# Mutating a minibinder against a bacterial S23 ribosomal protein

The starting design is a 70-residue helical minibinder modelled against a bacterial S23 ribosomal protein.

Target: MVTRYQELKVWQKSIDLIEQIYVIVNKFPKTETFSLVDQLKRSAVSIASNIAEWSERWTKKENIHFLYIAKWSAAELETQLIISERLRFMSKDDFTIIHATILEVLKMLSSYISYHKTHS

Starting design: SLIDRLLAVVRRYLDEDDYEDVSRLIRAGDADGTRRTLREIGARYGDSPAARRHADTVANAVELFRRLEQ

Modelled complex:
Amino acid sequence: MVTRYQELKVWQKSIDLIEQIYVIVNKFPKTETFSLVDQLKRSAVSIASNIAEWSERWTKKENIHFLYIAKWSAAELETQLIISERLRFMSKDDFTIIHATILEVLKMLSSYISYHKTHS
Amino acid sequence: SLIDRLLAVVRRYLDEDDYEDVSRLIRAGDADGTRRTLREIGARYGDSPAARRHADTVANAVELFRRLEQ
Repeated sequence: MVTRYQELKVWQKSIDLIEQIYVIVNKFPKTETFSLVDQLKRSAVSIASNIAEWSERWTKKENIHFLYIAKWSAAELETQLIISERLRFMSKDDFTIIHATILEVLKMLSSYISYHKTHS
Repeated sequence: SLIDRLLAVVRRYLDEDDYEDVSRLIRAGDADGTRRTLREIGARYGDSPAARRHADTVANAVELFRRLEQ
């Protein structure tokens, strides 16, 4: 049987987001390799990692902390994408596609957080 | 505007009272105040590197976008 978090739509979409980020940052100027590129990758990976941590600990009363970490990482990533598009490191079309993926992930994260608050 | 885009991001992740506080600081161009306030908000859910990075990222964006819109 596949692991629980691998079956979650929120986790699967967060993996799609990582793939989108890793593809787009290859187009960024090399001067950004150790700054914005690294920050984008870190933020995207943090979302998926913390969803997995939350799912692995779903019976623990404090696992909601990992959902908040994922949510804060999504906020960071969204801001970094706005910066990247304004600096013209990515096109508006590419921004729009990746941004829609972030919003889907955020919607699911917010639903899980709300559920935790009402059922803990 | 670039500030309006940043405000839309911040609004998405904060409750209404916290948004009112942070948006005032962002509109004033107060990057240090924005960083400090977002770090305080994040700390309520347990201190984490992600919350601190978010605060830093927004604060840096405030300074950058102010300069780009002048």

The binder rests mainly on helices 1 and 4. On helix 1, R5 and R12 form salt bridges with target E85 and E78, and Y13 lies against target K71, A74, A75 and L106. Binder L14, Y45, A51 and H54 surround target W72. Along helix 4, R53 pairs with target E76, T57 meets target E76 and T79, and A61, L64, F65 and L68 cover target I82, I83 and R86.

Every structure and outcome here comes from a prediction model, and none is a laboratory measurement. Each trial mutates the binder and is compared with the parent sequence, the best design up to that point.

## Trial 1: R12→Y/H54→I

R12→Y/H54→I is predicted to bind more weakly. On helix 1, tyrosine gives up the salt bridge to target E78 and the contact with L103, instead hydrogen bonding to target K71 and K107. On helix 4, isoleucine keeps the histidine's contacts with target W72 and A75 and adds E76. The lost charge pair is a plausible cost, although the two mutations cannot be separated.

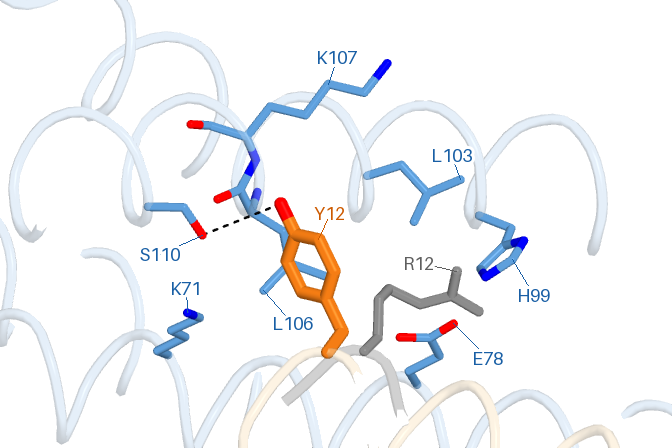
R12→Y near target K71, E78, L106 and K107, with the old side chain gray, the new one orange and target residues blue. Throughout, dashed lines are the polar contacts of just the one model drawn; the text follows the consensus of the predictions, so the two can differ.

## Trial 2: R5→K/R53→K

With R5→K/R53→K, the modelled interface deteriorates. K5, on helix 1, still touches target I82 but has no salt bridge to E85. K53, on helix 4, loses the salt bridge to target E76 and hydrogen bonds to Q39. Lysine keeps the charge but is shorter and lacks arginine's broad guanidinium group, which may explain why neither pairing survives.

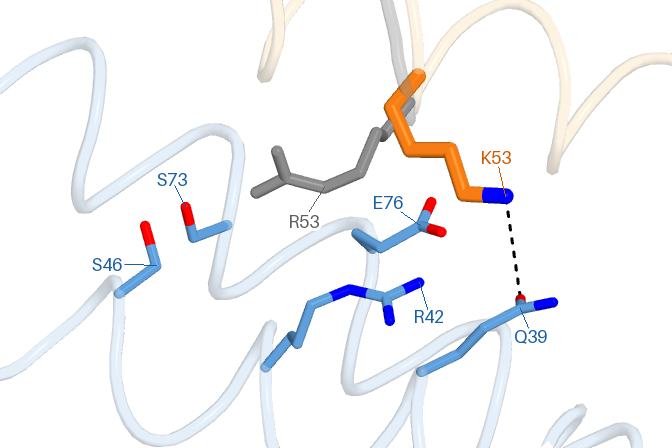
R53→K with target Q39, R42 and E76.

## Trial 3: R5→V/R12→L

R5→V/R12→L underperforms in silico by a wide margin. These helix 1 residues still touch target I82 and L106, respectively, but the salt bridges to target E85 and E78 disappear, along with the L103 contact. Hydrocarbon side chains probably leave this acidic stretch without partners.

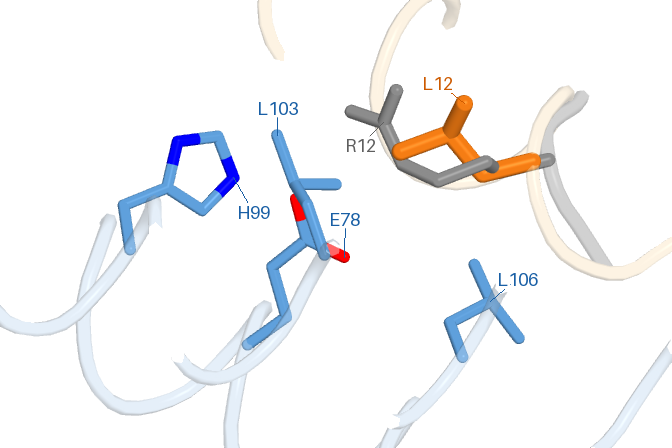
R12→L with target E78, L103 and L106.

## Trial 4: R44→D

R44→D leaves predicted binding about the same. Neither residue at this helix 3 position makes steady contact with the target, which may be why a charge reversal is tolerated. The parent sequence is retained.

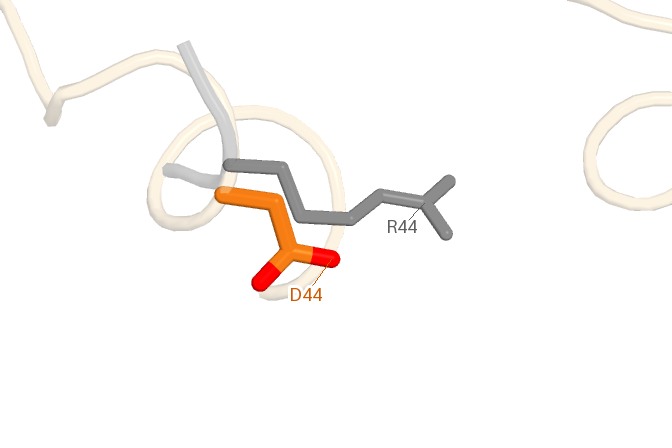
R44→D, with no target residue close enough to be drawn.

## Trial 5: V9→R/A51→F

V9→R/A51→F is predicted to impair binding severely. In the parent sequence, V9 on helix 1 sits against target E78, and A51 on helix 4 against target W72. The mutant yields no reliable binding arrangement, so its contacts cannot be read. Both replacements are much larger and could crowd the interface, but either might be responsible.

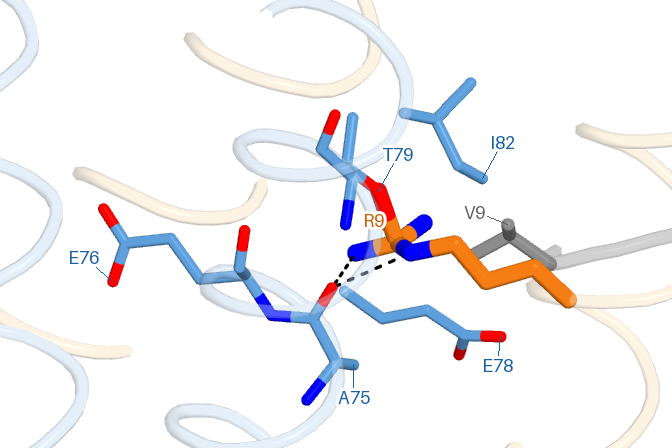
V9→R with target A75, E78, T79 and I82.

## Trial 6: S23→A

The modelled interface is essentially as good with S23→A as without it. This helix 2 position has no lasting contact with the target in either form. Binder Y13 gains a hydrogen bond to the backbone of target A74 without evident benefit, and the mutation is not kept.

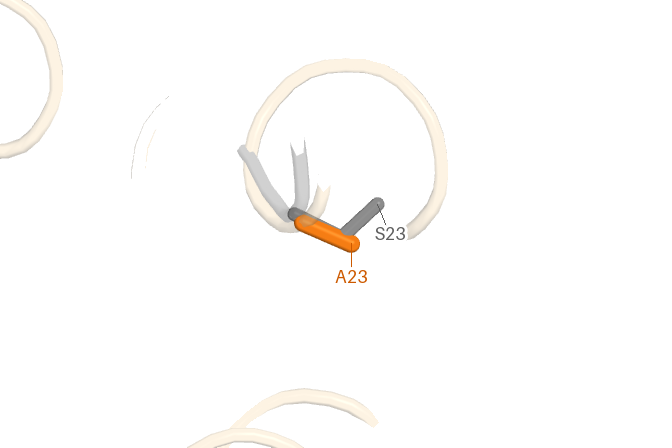
S23→A, with no target residue in drawing range.

## Trial 7: A51→R

A51→R is predicted to bind more weakly. Arginine touches target W72 from helix 4 just as alanine does, so the contacts do not explain the decline. A long, charged side chain may be awkward to accommodate beside this ring.

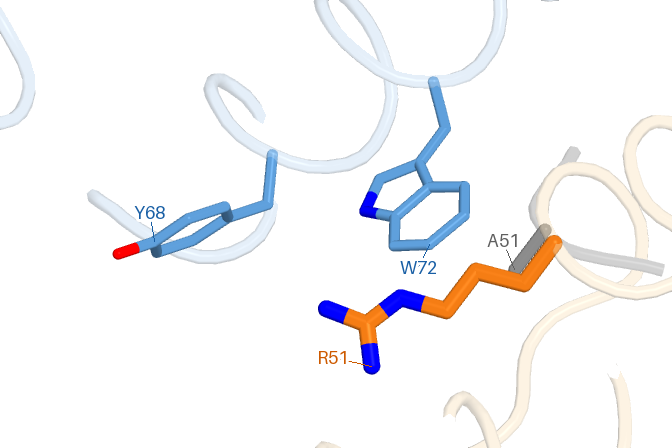
A51→R with target Y68 and W72.

## Trial 8: A51→I

A51→I performs about as well as the parent sequence in silico and is not adopted. Isoleucine stays against target W72. Binder L38 also reaches that ring and V9 and Y13 gain contacts with target A75, while A61 leaves target I83 and R53 no longer packs against E76. Position 51 apparently has room for a moderately larger aliphatic side chain.

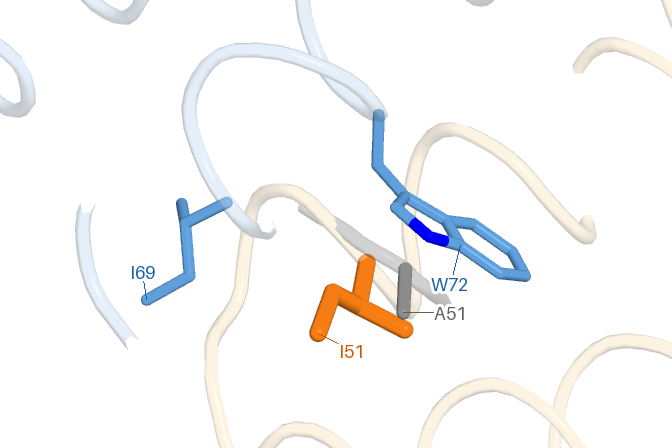
A51→I with target I69 and W72.

## Trial 9: V10→Q/T34→V

V10→Q/T34→V is predicted to bind more tightly and becomes the parent sequence. Neither position 10 on helix 1 nor position 34 on helix 3 steadily touches the target, before or after. Binder Y13 gains a hydrogen bond to the target A74 backbone, but that also appears with S23→A, to no advantage. The contacts therefore leave the gain unexplained. An effect on the binder's own fold is possible, and neither mutation can be credited alone.

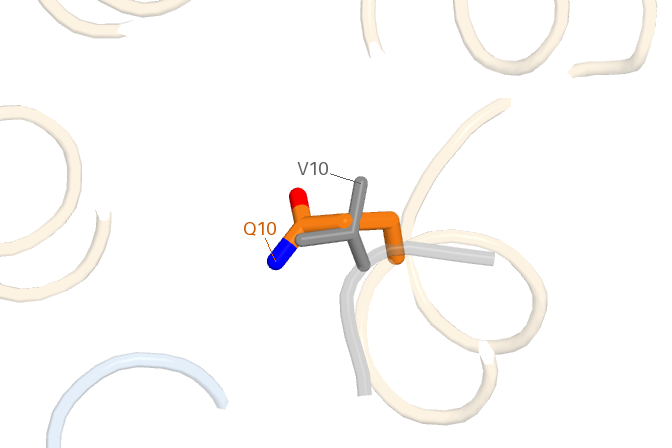
V10→Q, with no target residue near enough to be shown.

## Trial 10: E63→P

The modelled interface improves with E63→P, which is carried forward into the parent sequence. This helix 4 position has no steady target contact as either residue. Backbone hydrogen bonds appear between binder Y13 and target K71 and between binder L68 and target R86, while T57 loses touch with target E76 and A61 with I83. Proline usually disturbs a helix, and here it may adjust how helix 4 settles on the target.

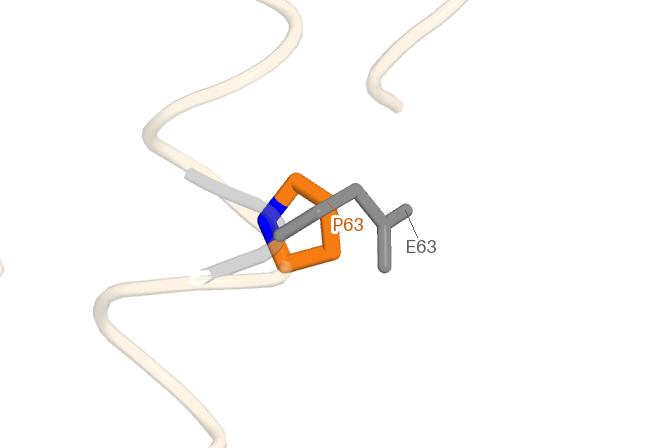
E63→P, with no target residue within drawing distance.

## Trial 11: R5→E/Y13→H

R5→E/Y13→H is predicted to bind far more weakly. Both positions lie on helix 1. E5 still touches target I82, but a like charge replaces the salt bridge partner of target E85. H13 keeps the tyrosine's packing and a hydrogen bond to target K71, yet loses those to A74 and E78. Both mutations thus remove links to target glutamates.

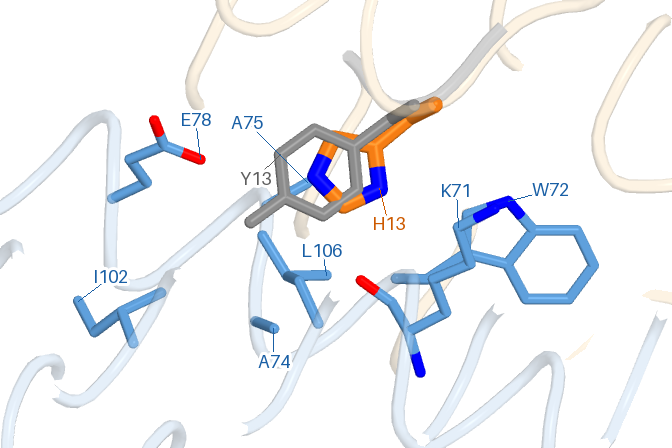
Y13→H with target K71, A74, A75, E78 and L106.

## Trial 12: R5→K/H54→F

R5→K/H54→F makes little difference to predicted binding, so the parent sequence stands. K5 again lacks the salt bridge to target E85. Phenylalanine preserves the contacts with target W72 and A75 and extends to E76, and binder Y45 packs against W72. Either the salt bridge is dispensable while position 5 stays positive, or the added packing offsets its loss.

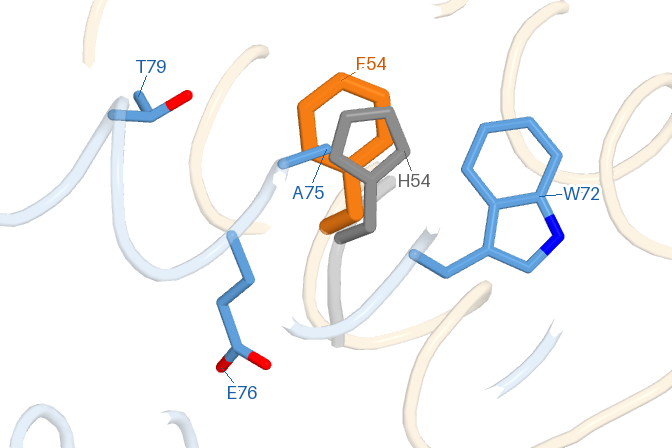
H54→F with target W72, A75, E76 and T79.

## Trial 13: I41→V

Predicted binding holds steady with I41→V, which is not carried forward. In the parent sequence, this helix 3 residue touches target W72, and the smaller valine still does. Binder Y45 trades a backbone hydrogen bond with target H65 for one with W72, and Y13 loses its backbone bond to target K71. Either branched side chain appears adequate.

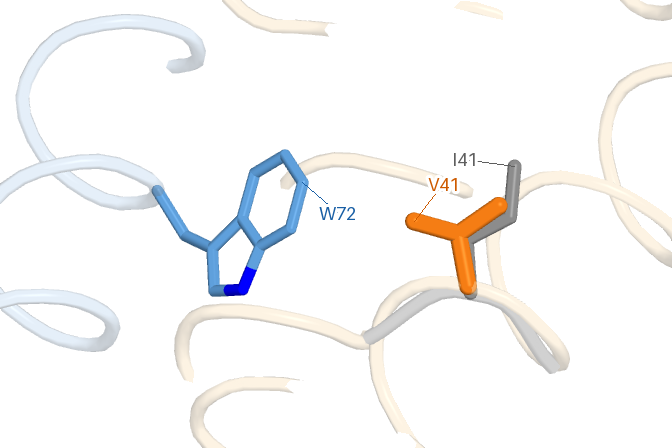
I41→V beside target W72.

## Trial 14: Y13→H

Y13→H alone underperforms in silico. Histidine packs against the same target residues, but the hydrogen bonds to target E78 and A74 are gone, and binder R12 loses contact with target L106. The shorter ring probably cannot replace the reach of the tyrosine hydroxyl. The decline is smaller than for R5→E/Y13→H, which suggests that glutamate at position 5 carries its own cost.

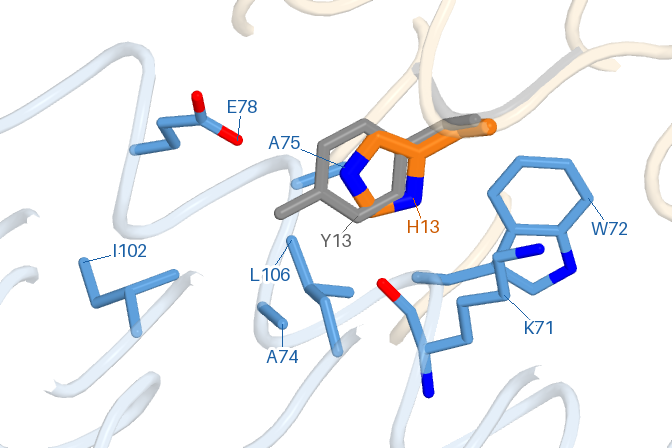
Y13→H among target K71, A74, A75, E78 and L106.

## Trial 15: L2→I

L2→I is predicted to impair binding. Both isomers touch target R86 from the start of helix 1, and the only contact lost is the backbone hydrogen bond between binder Y13 and target K71. That bond also disappears in neutral trials, so it is a poor explanation. Isoleucine's branching next to the backbone may suit this helix less well.

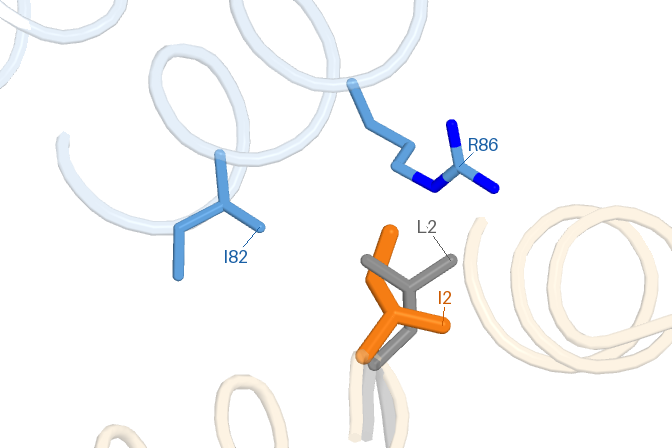
L2→I with target I82 and R86.

## Trial 16: T57→Q

The modelled interface deteriorates sharply with T57→Q. On helix 4, glutamine keeps the threonine's contact with target T79 and adds hydrogen bonds to target Q80 and the E76 backbone. However, binder L64 leaves target I83, R53 stops packing against target R42, and Y13 loses its backbone bond to K71. The longer side chain may disturb the seating of the helix, outweighing its new bonds.

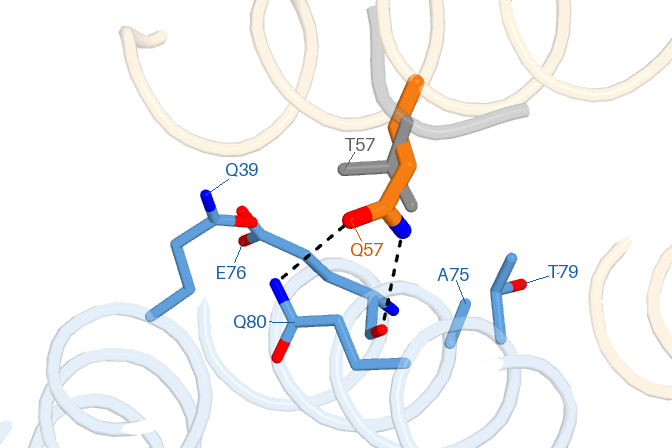
T57→Q with target E76, T79 and Q80.

## Trial 17: H54→A/T57→L

H54→A/T57→L is predicted to bind much more weakly. Alanine only grazes target W72 and E76, whereas histidine rests against W72 and A75. Leucine spreads over target E76, T79 and Q80, and binder L64 again leaves target I83. The resemblance to T57→Q suggests that position 57 needs to stay small, although lost packing at position 54 may contribute.

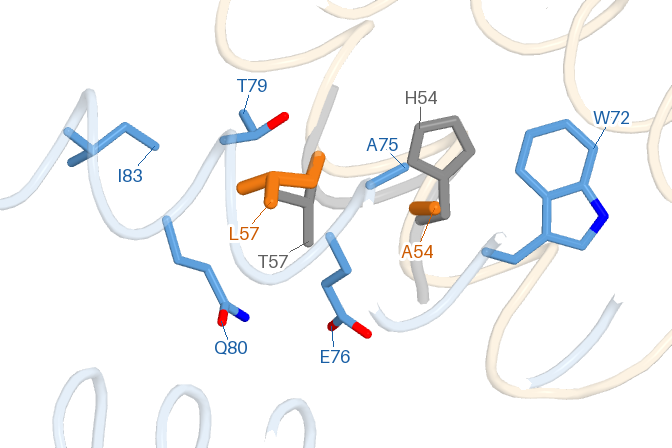
H54→A/T57→L with target W72, A75, E76, T79 and Q80.

## Trial 18: R53→F

R53→F underperforms the parent sequence in silico. Phenylalanine still touches target R42 and removes the like charge beside it, but forfeits the salt bridge to target E76. A new hydrogen bond from binder T57 to E76 does not make up the difference. Together with the lysine variant, this suggests that the arginine pairing is worth the nearby repulsion.

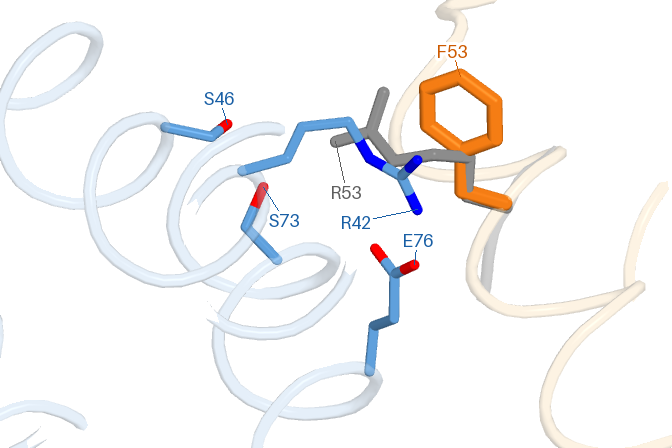
R53→F with target R42, S46 and E76.

## The final design and what the target wants

The best design carries V10→Q/T34→V/E63→P. It is predicted to bind far more tightly than the starting design, with a confidently modelled interface.

Final design: SLIDRLLAVQRRYLDEDDYEDVSRLIRAGDADGVRRTLREIGARYGDSPAARRHADTVANAVPLFRRLEQ

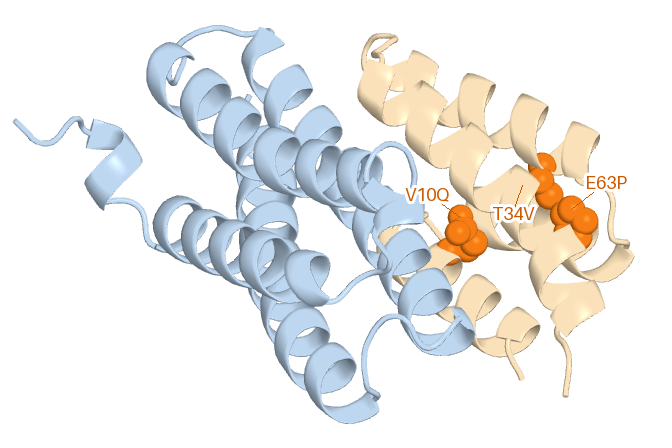
The final complex, with the target pale blue, the binder pale orange and side chains that differ from the start as orange spheres.

The predictions favor a binder that meets the target's glutamates with long, polar side chains: R12 and Y13 for target E78, R53 for target E76, and a positive residue at position 5 near target E85. The evidence is most direct for Y13 and R53, since R5 and R12 change only alongside other mutations.

Around target W72, they favor nonpolar or aromatic packing, with isoleucine or valine at binder position 41, alanine or isoleucine at 51, and histidine or possibly phenylalanine at 54. Position 57 does best as a compact threonine against target T79, and position 2 as leucine against target R86. Binder L64, F65 and L68 cover target I82, I83 and R86, although no trial tests them.

The predictions disfavor glutamate at position 5, arginine at 51, longer side chains at 57, removal of both helix 1 salt bridges, and enlargement of positions 9 and 51 together. All the retained mutations lie at positions without steady target contact, so the modelled gains come from preserving the contact residues and varying the scaffold around them.